A minibinder against a Streptomyces acyl carrier protein

The binder covers a largely helical surface of a Streptomyces acyl carrier protein, where exposed leucines lie among acidic side chains and a pair of arginines. It is a helical minibinder of 91 residues, and it meets this surface mainly with its first and third helices. All structures and changes in binding described here are computed from modelled interfaces, not measured.

The target sequence is: MAVVDPDGLAPKEREVSTARGGRTVVAALTSEKLFAILRECAGEEESVTSAENAVDMEFTDLGYDSLALLETAARVSREYDVEIPEEDLSEVTTPAGFLAVVNTLLKVA

The starting binder, which serves as the current lead until a mutant improves on it, is: SNPSLIDNDEERIEFLRRIRKRFRRIIKALKRIAESDDEDTEEEIEEIKELFEEIVEELIENLGVSPAFIKAINKDFDKAVRKVKKKKAAR

Predicted structure:
Amino acid sequence: MAVVDPDGLAPKEREVSTARGGRTVVAALTSEKLFAILRECAGEEESVTSAENAVDMEFTDLGYDSLALLETAARVSREYDVEIPEEDLSEVTTPAGFLAVVNTLLKVA
Amino acid sequence: SNPSLIDNDEERIEFLRRIRKRFRRIIKALKRIAESDDEDTEEEIEEIKELFEEIVEELIENLGVSPAFIKAINKDFDKAVRKVKKKKAAR
């Protein structure tokens, strides 16, 4: 009596979630994700297209002020479970600078 | 780590959203002054500065925003004020 025997099922657990074990930097903040968060912070009138070319533009030229940066930092803190010292952000003027600060912190965490 | 500070991320986000709405109203008021033909704009600008100072005080009291970041926020506001005064002087 042939039941479905398990020839093809045994090694199913090989691709289980090993994604965290190998690299501590899997949680890096990408520019794509940062711009998604910035759009959530912006009102309808300030919607900024997610453009990788914009990472070197000043936040103020993109329509974001220092207060938007604080809210963005709080959202990143929530999502990545990281504490971002505000003094590290005080010199940040571009998305590239923001990414550098956050990713340095995530690399240590 | 001041116990009176908002330290929950969700509450910090909501607080900042309310602060940012108030700041946008301040910026719109400055823009209106820049486009106005009124001559005594210095008093209106001073009233707006007082509203902005309230925002700064609330940031310190509720979030403990660092002095360095407060300086950046003041710089943003000062730039907006200078832009208004520059437009008025050009007339």

The first mutant has valine in place of Ile19 and leucine in place of Phe69. Ile19 rests on target Leu67, while Phe69 spans target Ser66, Leu69, Leu70, Glu86, Leu89 and Ser90. Predicted affinity is about the same, and the lead stands. Valine only grazes its neighbour, and leucine keeps target Leu70, Glu86 and Ser90, suggesting that some of the original packing is dispensable.

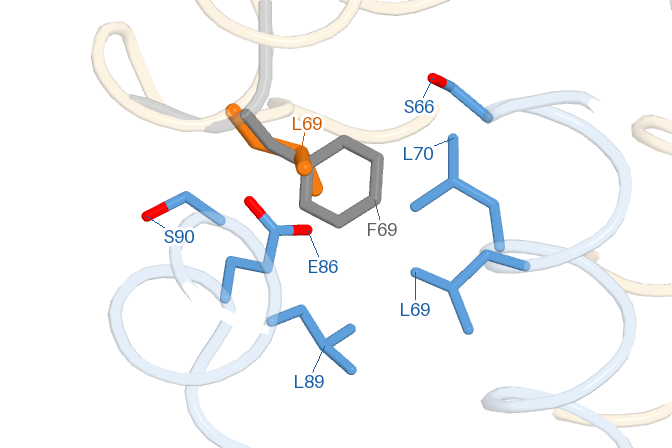
Leucine (orange) in place of binder Phe69 (gray), with target Ser66, Leu70, Glu86 and Ser90 (blue). The close-ups each come from a single predicted structure, whose polar contacts are dashed; the text goes by what most predictions agree on, which may be fewer bonds.

Lysine in place of Arg20 comes with isoleucine in place of Phe23. Arg20 forms a salt bridge with target Glu71, hydrogen-bonds to the Cys41 backbone and lies against Cys41, Leu67 and Ala68; Phe23 covers target Asp65 and Leu67. Predicted affinity decreases. Lysine keeps both polar links but loses the packing, and isoleucine reaches only target Leu67. Conserving charge and hydrophobicity seems insufficient, though either mutation could be responsible.

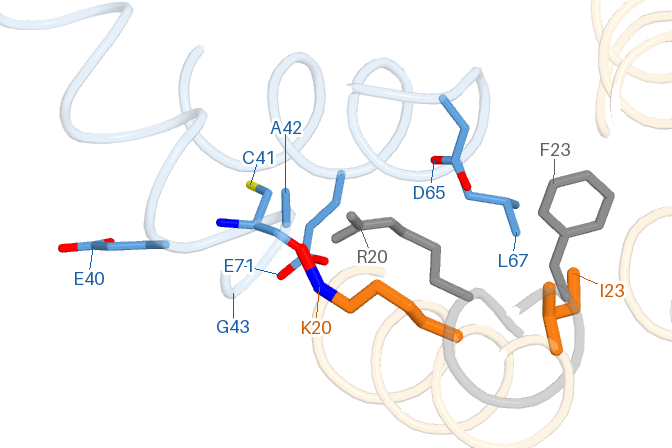
Lysine and isoleucine in place of binder Arg20 and Phe23, with target Cys41, Asp65, Leu67 and Glu71.

The next mutant puts tyrosine in place of both Ile13 and Phe69. Ile13 sits among target Glu71, Ala74, Arg75 and Arg78, and Phe69 on the patch around target Leu70 and Leu89. The pair lowers predicted affinity. Binder Tyr13 loses target Ala74, while Tyr69 gains a hydrogen bond to the target Ser66 backbone but covers less of the patch. One or both rings may fit poorly.

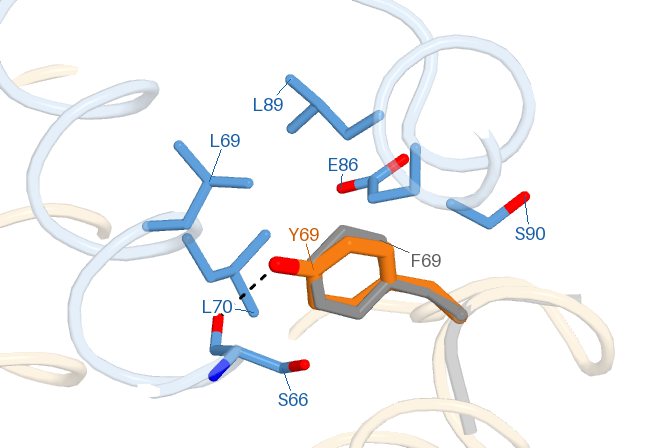
Tyrosine in place of binder Phe69, with target Ser66, Leu70, Leu89 and Ser90.

Arginine in place of Asp9 is paired with methionine in place of Phe69. Asp9, early in the first helix, touches target Ser77 and Arg78, away from the patch under Phe69. Predicted affinity increases, and this mutant becomes the current lead. Arg9 forms salt bridges with target Asp81 and Glu83 and a hydrogen bond to the Ser77 backbone, while Met69 retains target Ser66, Leu70, Leu89 and Ser90. The new charge pairing is a plausible cause, but this mutant does not separate the two mutations.

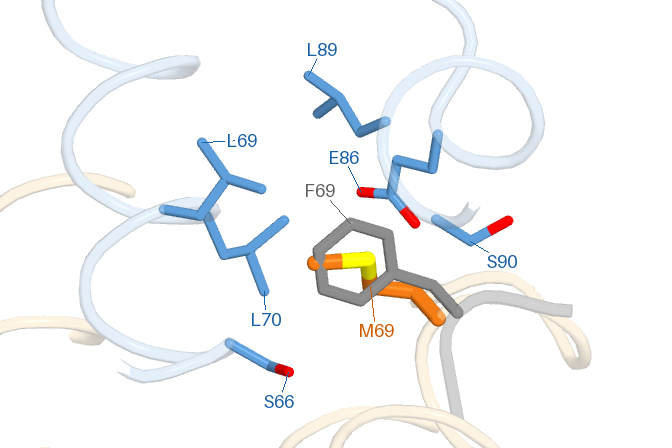
Methionine in place of binder Phe69, with target Ser66, Leu70, Leu89 and Ser90.

Another mutant carries glutamine in place of Glu10, which forms a salt bridge with target Arg78, and glycine in place of Ala72, which just brushes target Ser66. Predicted affinity holds steady, and neither is kept. Glutamine hydrogen-bonds to the same arginine, perhaps compensating for the lost charge pair, and glycine remains marginal to the interface.

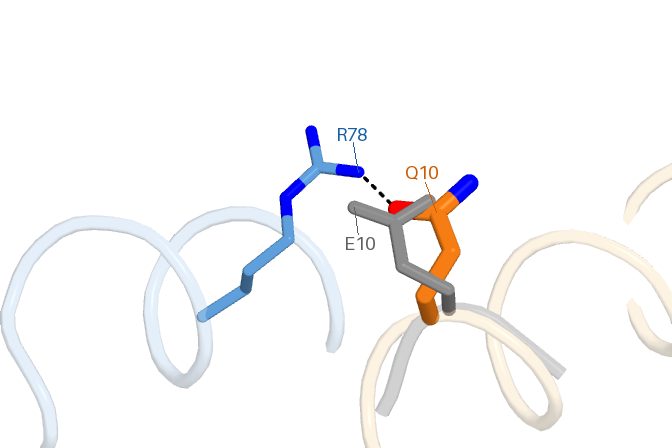
Glutamine in place of binder Glu10, with target Arg78.

Histidine in place of Arg12 alters a first-helix residue that scarcely reaches target Glu86 in the current lead. There is no appreciable change in predicted affinity, so arginine stays. Histidine makes only glancing contact with target Ala74, and probably neither side chain contributes much.

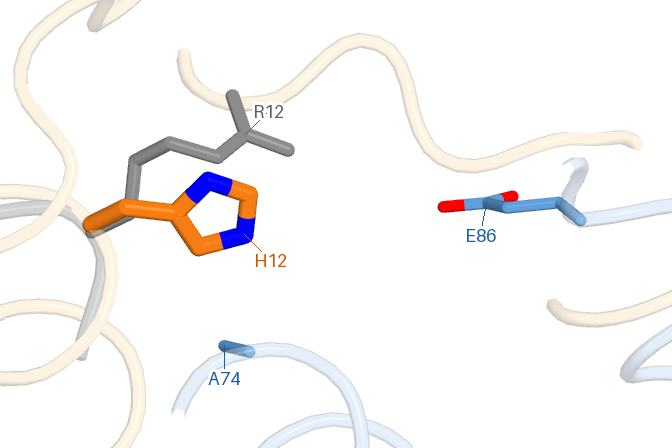
Histidine in place of binder Arg12, with target Ala74 and Glu86.

Leucine in place of Arg12 is then combined with alanine in place of Val65. The arginine lies at the fringe near target Glu86, and the valine, in the loop before the third helix, leans on target Leu70. Here predicted affinity decreases. Leucine settles against target Ala74, but alanine loses target Leu70 and only skims Glu86. The lost hydrophobic contact may be the cost, although the leucine cannot be excluded.

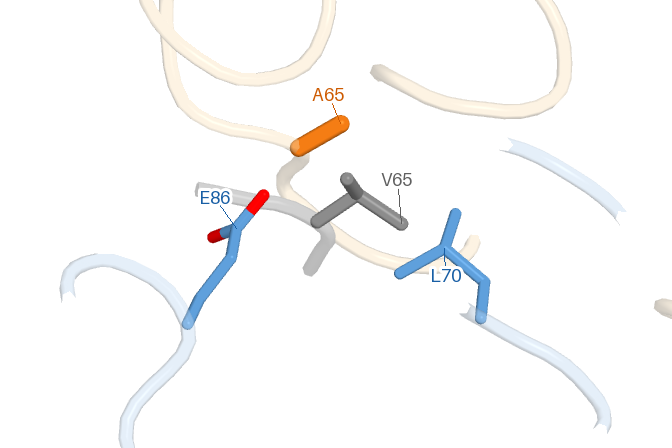
Alanine in place of binder Val65, with target Leu70 and Glu86.

Methionine goes in place of both Ile19 and Phe23, which meet target Leu67 from successive turns of the first helix. Predicted affinity is essentially unchanged, and the lead is retained. Met23 still covers that leucine, while Met19 hardly reaches it. A flexible hydrophobic chain can apparently stand in for the ring.

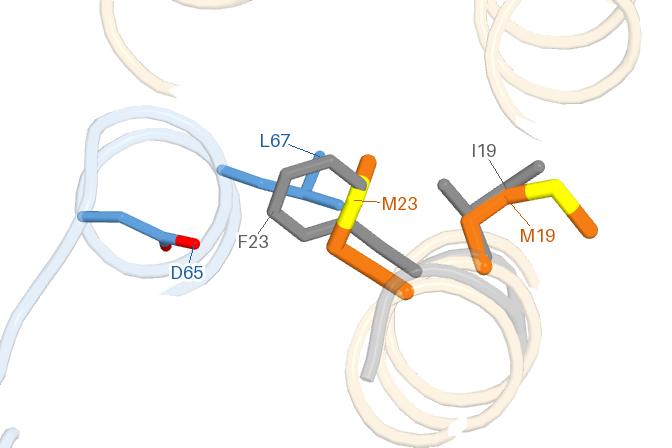
Methionines in place of binder Ile19 and Phe23, with target Asp65 and Leu67.

The following mutant has aspartate in place of Ile13, which touches target Ala74, Arg75 and Arg78, and leucine in place of Ile73, which touches target Leu67 from the third helix. Predicted affinity decreases sharply. Aspartate forms salt bridges with both arginines but loses the alanine, while leucine contacts target Ser66 and Leu67. Stripping water from a carboxylate may cost more than the salt bridges return, though the mutations are not tested apart.

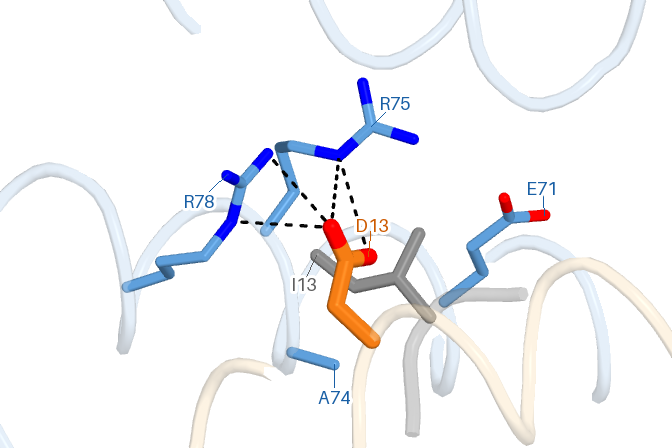
Aspartate in place of binder Ile13, with target Glu71, Ala74, Arg75 and Arg78.

Tryptophan in place of Ile13 is a single mutation at the same site, against target Ala74, Arg75 and Arg78. The result is a decrease in predicted affinity. Tryptophan touches the same residues, but nearby binder Arg9 loses its hydrogen bond to the target Ser77 backbone. The large ring probably disturbs a fit that suits the compact isoleucine.

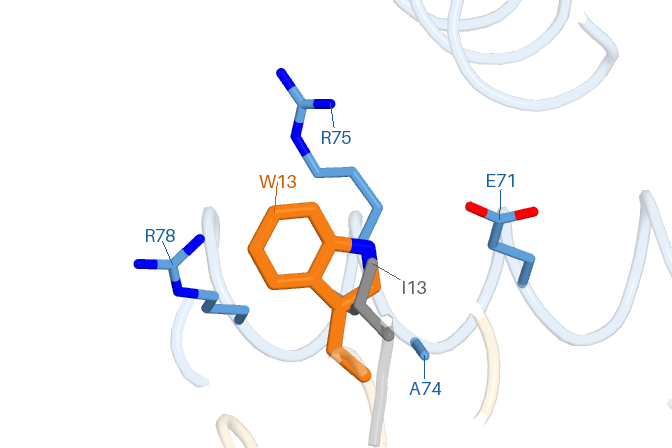
Tryptophan in place of binder Ile13, with target Glu71, Ala74, Arg75 and Arg78.

Histidine in place of Arg24 accompanies serine in place of Met69. Arg24 forms a salt bridge with target Glu46, and Met69 lies over target Ser66, Leu70, Leu89 and Ser90. Predicted affinity stays level, and neither mutation is adopted. Histidine merely brushes target Gly43 and Glu44, while serine trades the packing for a hydrogen bond to target Glu86. The contacts do not readily explain why these losses cost so little.

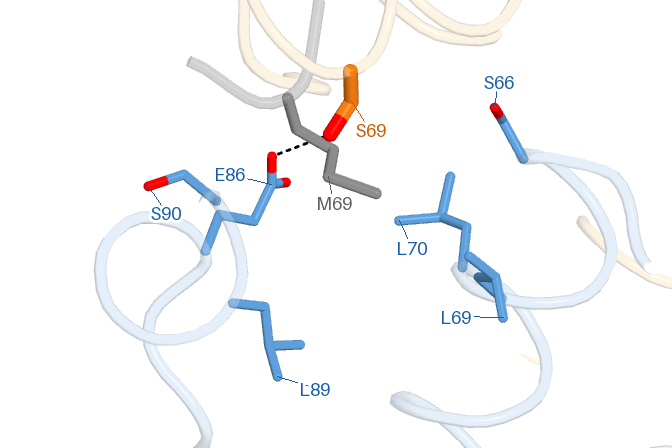
Serine in place of binder Met69, with target Leu70, Glu86, Leu89 and Ser90.

Isoleucine in place of binder Ala68 changes a residue near the start of the third helix that touches target Glu87. Predicted affinity increases, making this the current lead, with Arg9 and Met69 carried along. Isoleucine rests on target Ser90, and binder Ser66 gains packing against target Glu86. The larger hydrophobic side chain probably fills space at this edge and helps seat the adjoining loop.

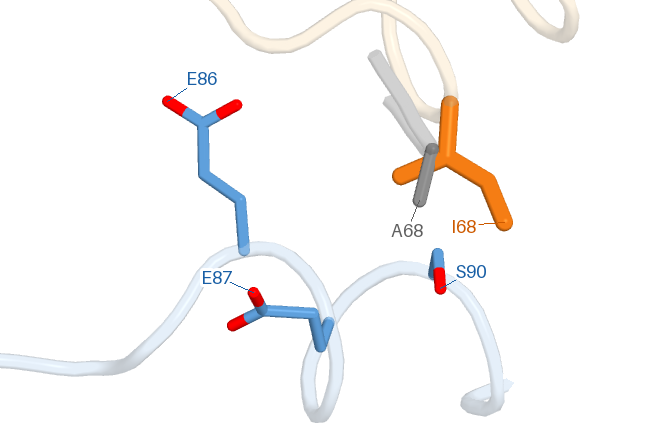
Isoleucine in place of binder Ala68, with target Glu86, Glu87 and Ser90.

Next come asparagine in place of Arg24 and arginine in place of Lys28. In the current lead, Arg24 hydrogen-bonds to the target Cys41 backbone, and Lys28 lightly touches target Glu45. Predicted affinity is much the same, so the lead remains. Asparagine lies against target Gly43 and Glu44, and the new arginine forms a salt bridge with that glutamate. Polar contacts along this target loop may be largely interchangeable.

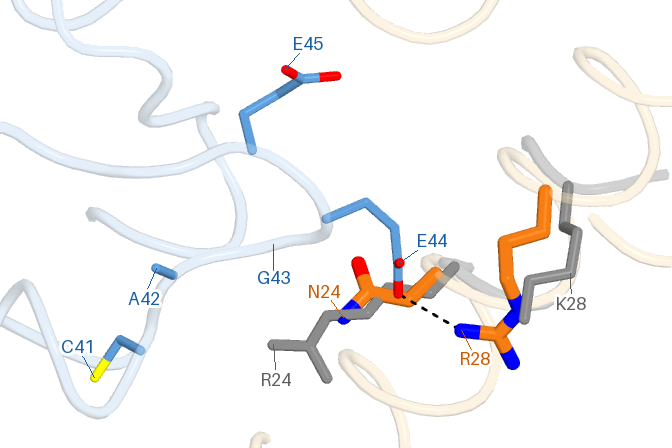
Asparagine and arginine in place of binder Arg24 and Lys28, with target Cys41, Gly43, Glu44 and Glu45.

Tryptophan in place of Arg9 is joined by leucine in place of Ile19. Arg9 engages target Asp81, Glu83 and the Ser77 backbone, and Ile19 rests on target Leu67. A large decrease in predicted affinity follows. Tryptophan lies against target Ser77 and Arg78 with none of the polar links, leucine makes only faint contact, and binder Asp76 loses its hydrogen bond to the target Ser66 backbone. Losses at both sites may add together.

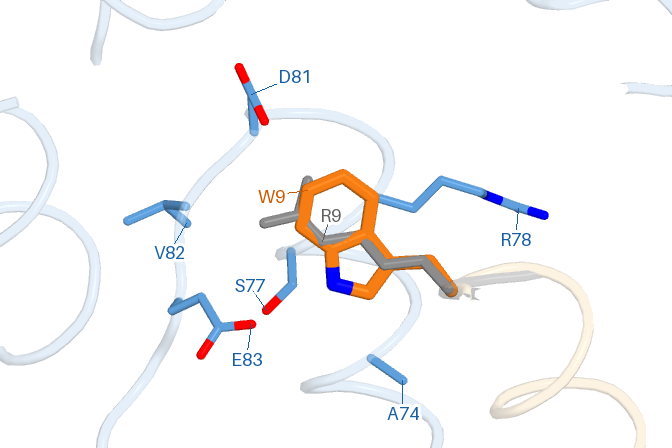
Tryptophan in place of binder Arg9, with target Ser77, Arg78, Asp81 and Glu83, and the old binder overlaid on the new pose.

Leucine in place of Arg9 alters only the partner of target Asp81, Glu83 and the Ser77 backbone. Predicted affinity decreases. Leucine still touches target Ser77 and Arg78 but makes neither the salt bridges nor the hydrogen bond, and binder Arg20 also loses packing. This single mutation supports the inference that arginine's charge and reach matter here.

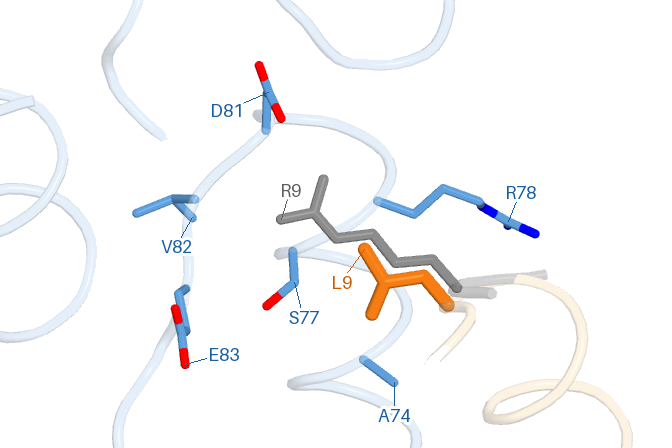
Leucine in place of binder Arg9, with target Ser77, Arg78, Asp81 and Glu83.

Methionine in place of Ile19 is combined with leucine in place of binder Ser66. Ile19 touches target Leu67, and the loop serine hydrogen-bonds to target Glu86 through both backbone and side chain. Predicted affinity decreases steeply. The mutant cannot be placed reliably on the target, so its contacts are unknown. Since Met19 is tolerated in an earlier pairing, loss of the small polar serine is the likelier cause, but this remains unproven.

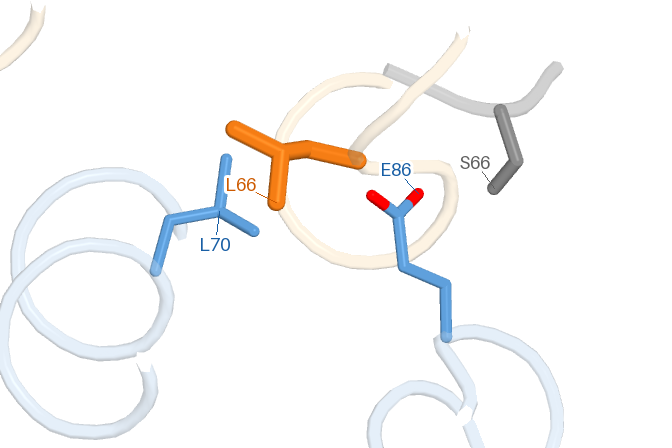
Leucine in place of binder Ser66, with target Leu70 and Glu86, and the mutant overlaid on the earlier design's pose.

The best design overall has arginine in place of Asp9, isoleucine in place of Ala68 and methionine in place of Phe69. Its predicted affinity exceeds that of the starting binder, and its interface is modelled with confidence.

Its sequence is: SNPSLIDNREERIEFLRRIRKRFRRIIKALKRIAESDDEDTEEEIEEIKELFEEIVEELIENLGVSPIMIKAINKDFDKAVRKVKKKKAAR

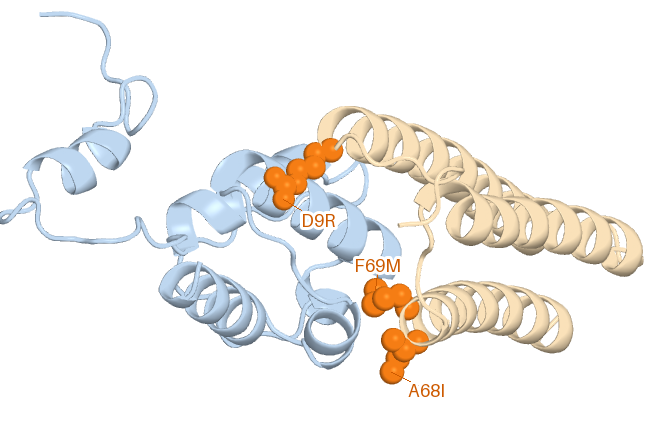
The final complex, with the target pale blue, the binder pale orange and the mutated side chains as orange spheres.

Against this target, the predictions favor a hydrophobic centre with well-placed polar contacts around it. Binder Ile19, Phe23, Leu59 and Ile73 cover target Leu67, while binder Leu16, Val65 and Met69 cover target Leu70. Position 69 tolerates varied side chains, whereas position 13 does best with compact, nonpolar isoleucine, and position 68 prefers isoleucine to alanine. Position 9 favors a long, positive side chain that reaches target Asp81 and Glu83. On the weaker evidence of paired mutations, the predictions also favor keeping binder Arg20 against target Glu71 and binder Ser66 against target Glu86.

The changes to avoid, by the same predictions, are hydrophobic residues at binder position 9, bulky rings and probably aspartate at position 13, and possibly a smaller residue at position 65. An added salt bridge is no guarantee of higher predicted affinity, particularly where it displaces nonpolar packing.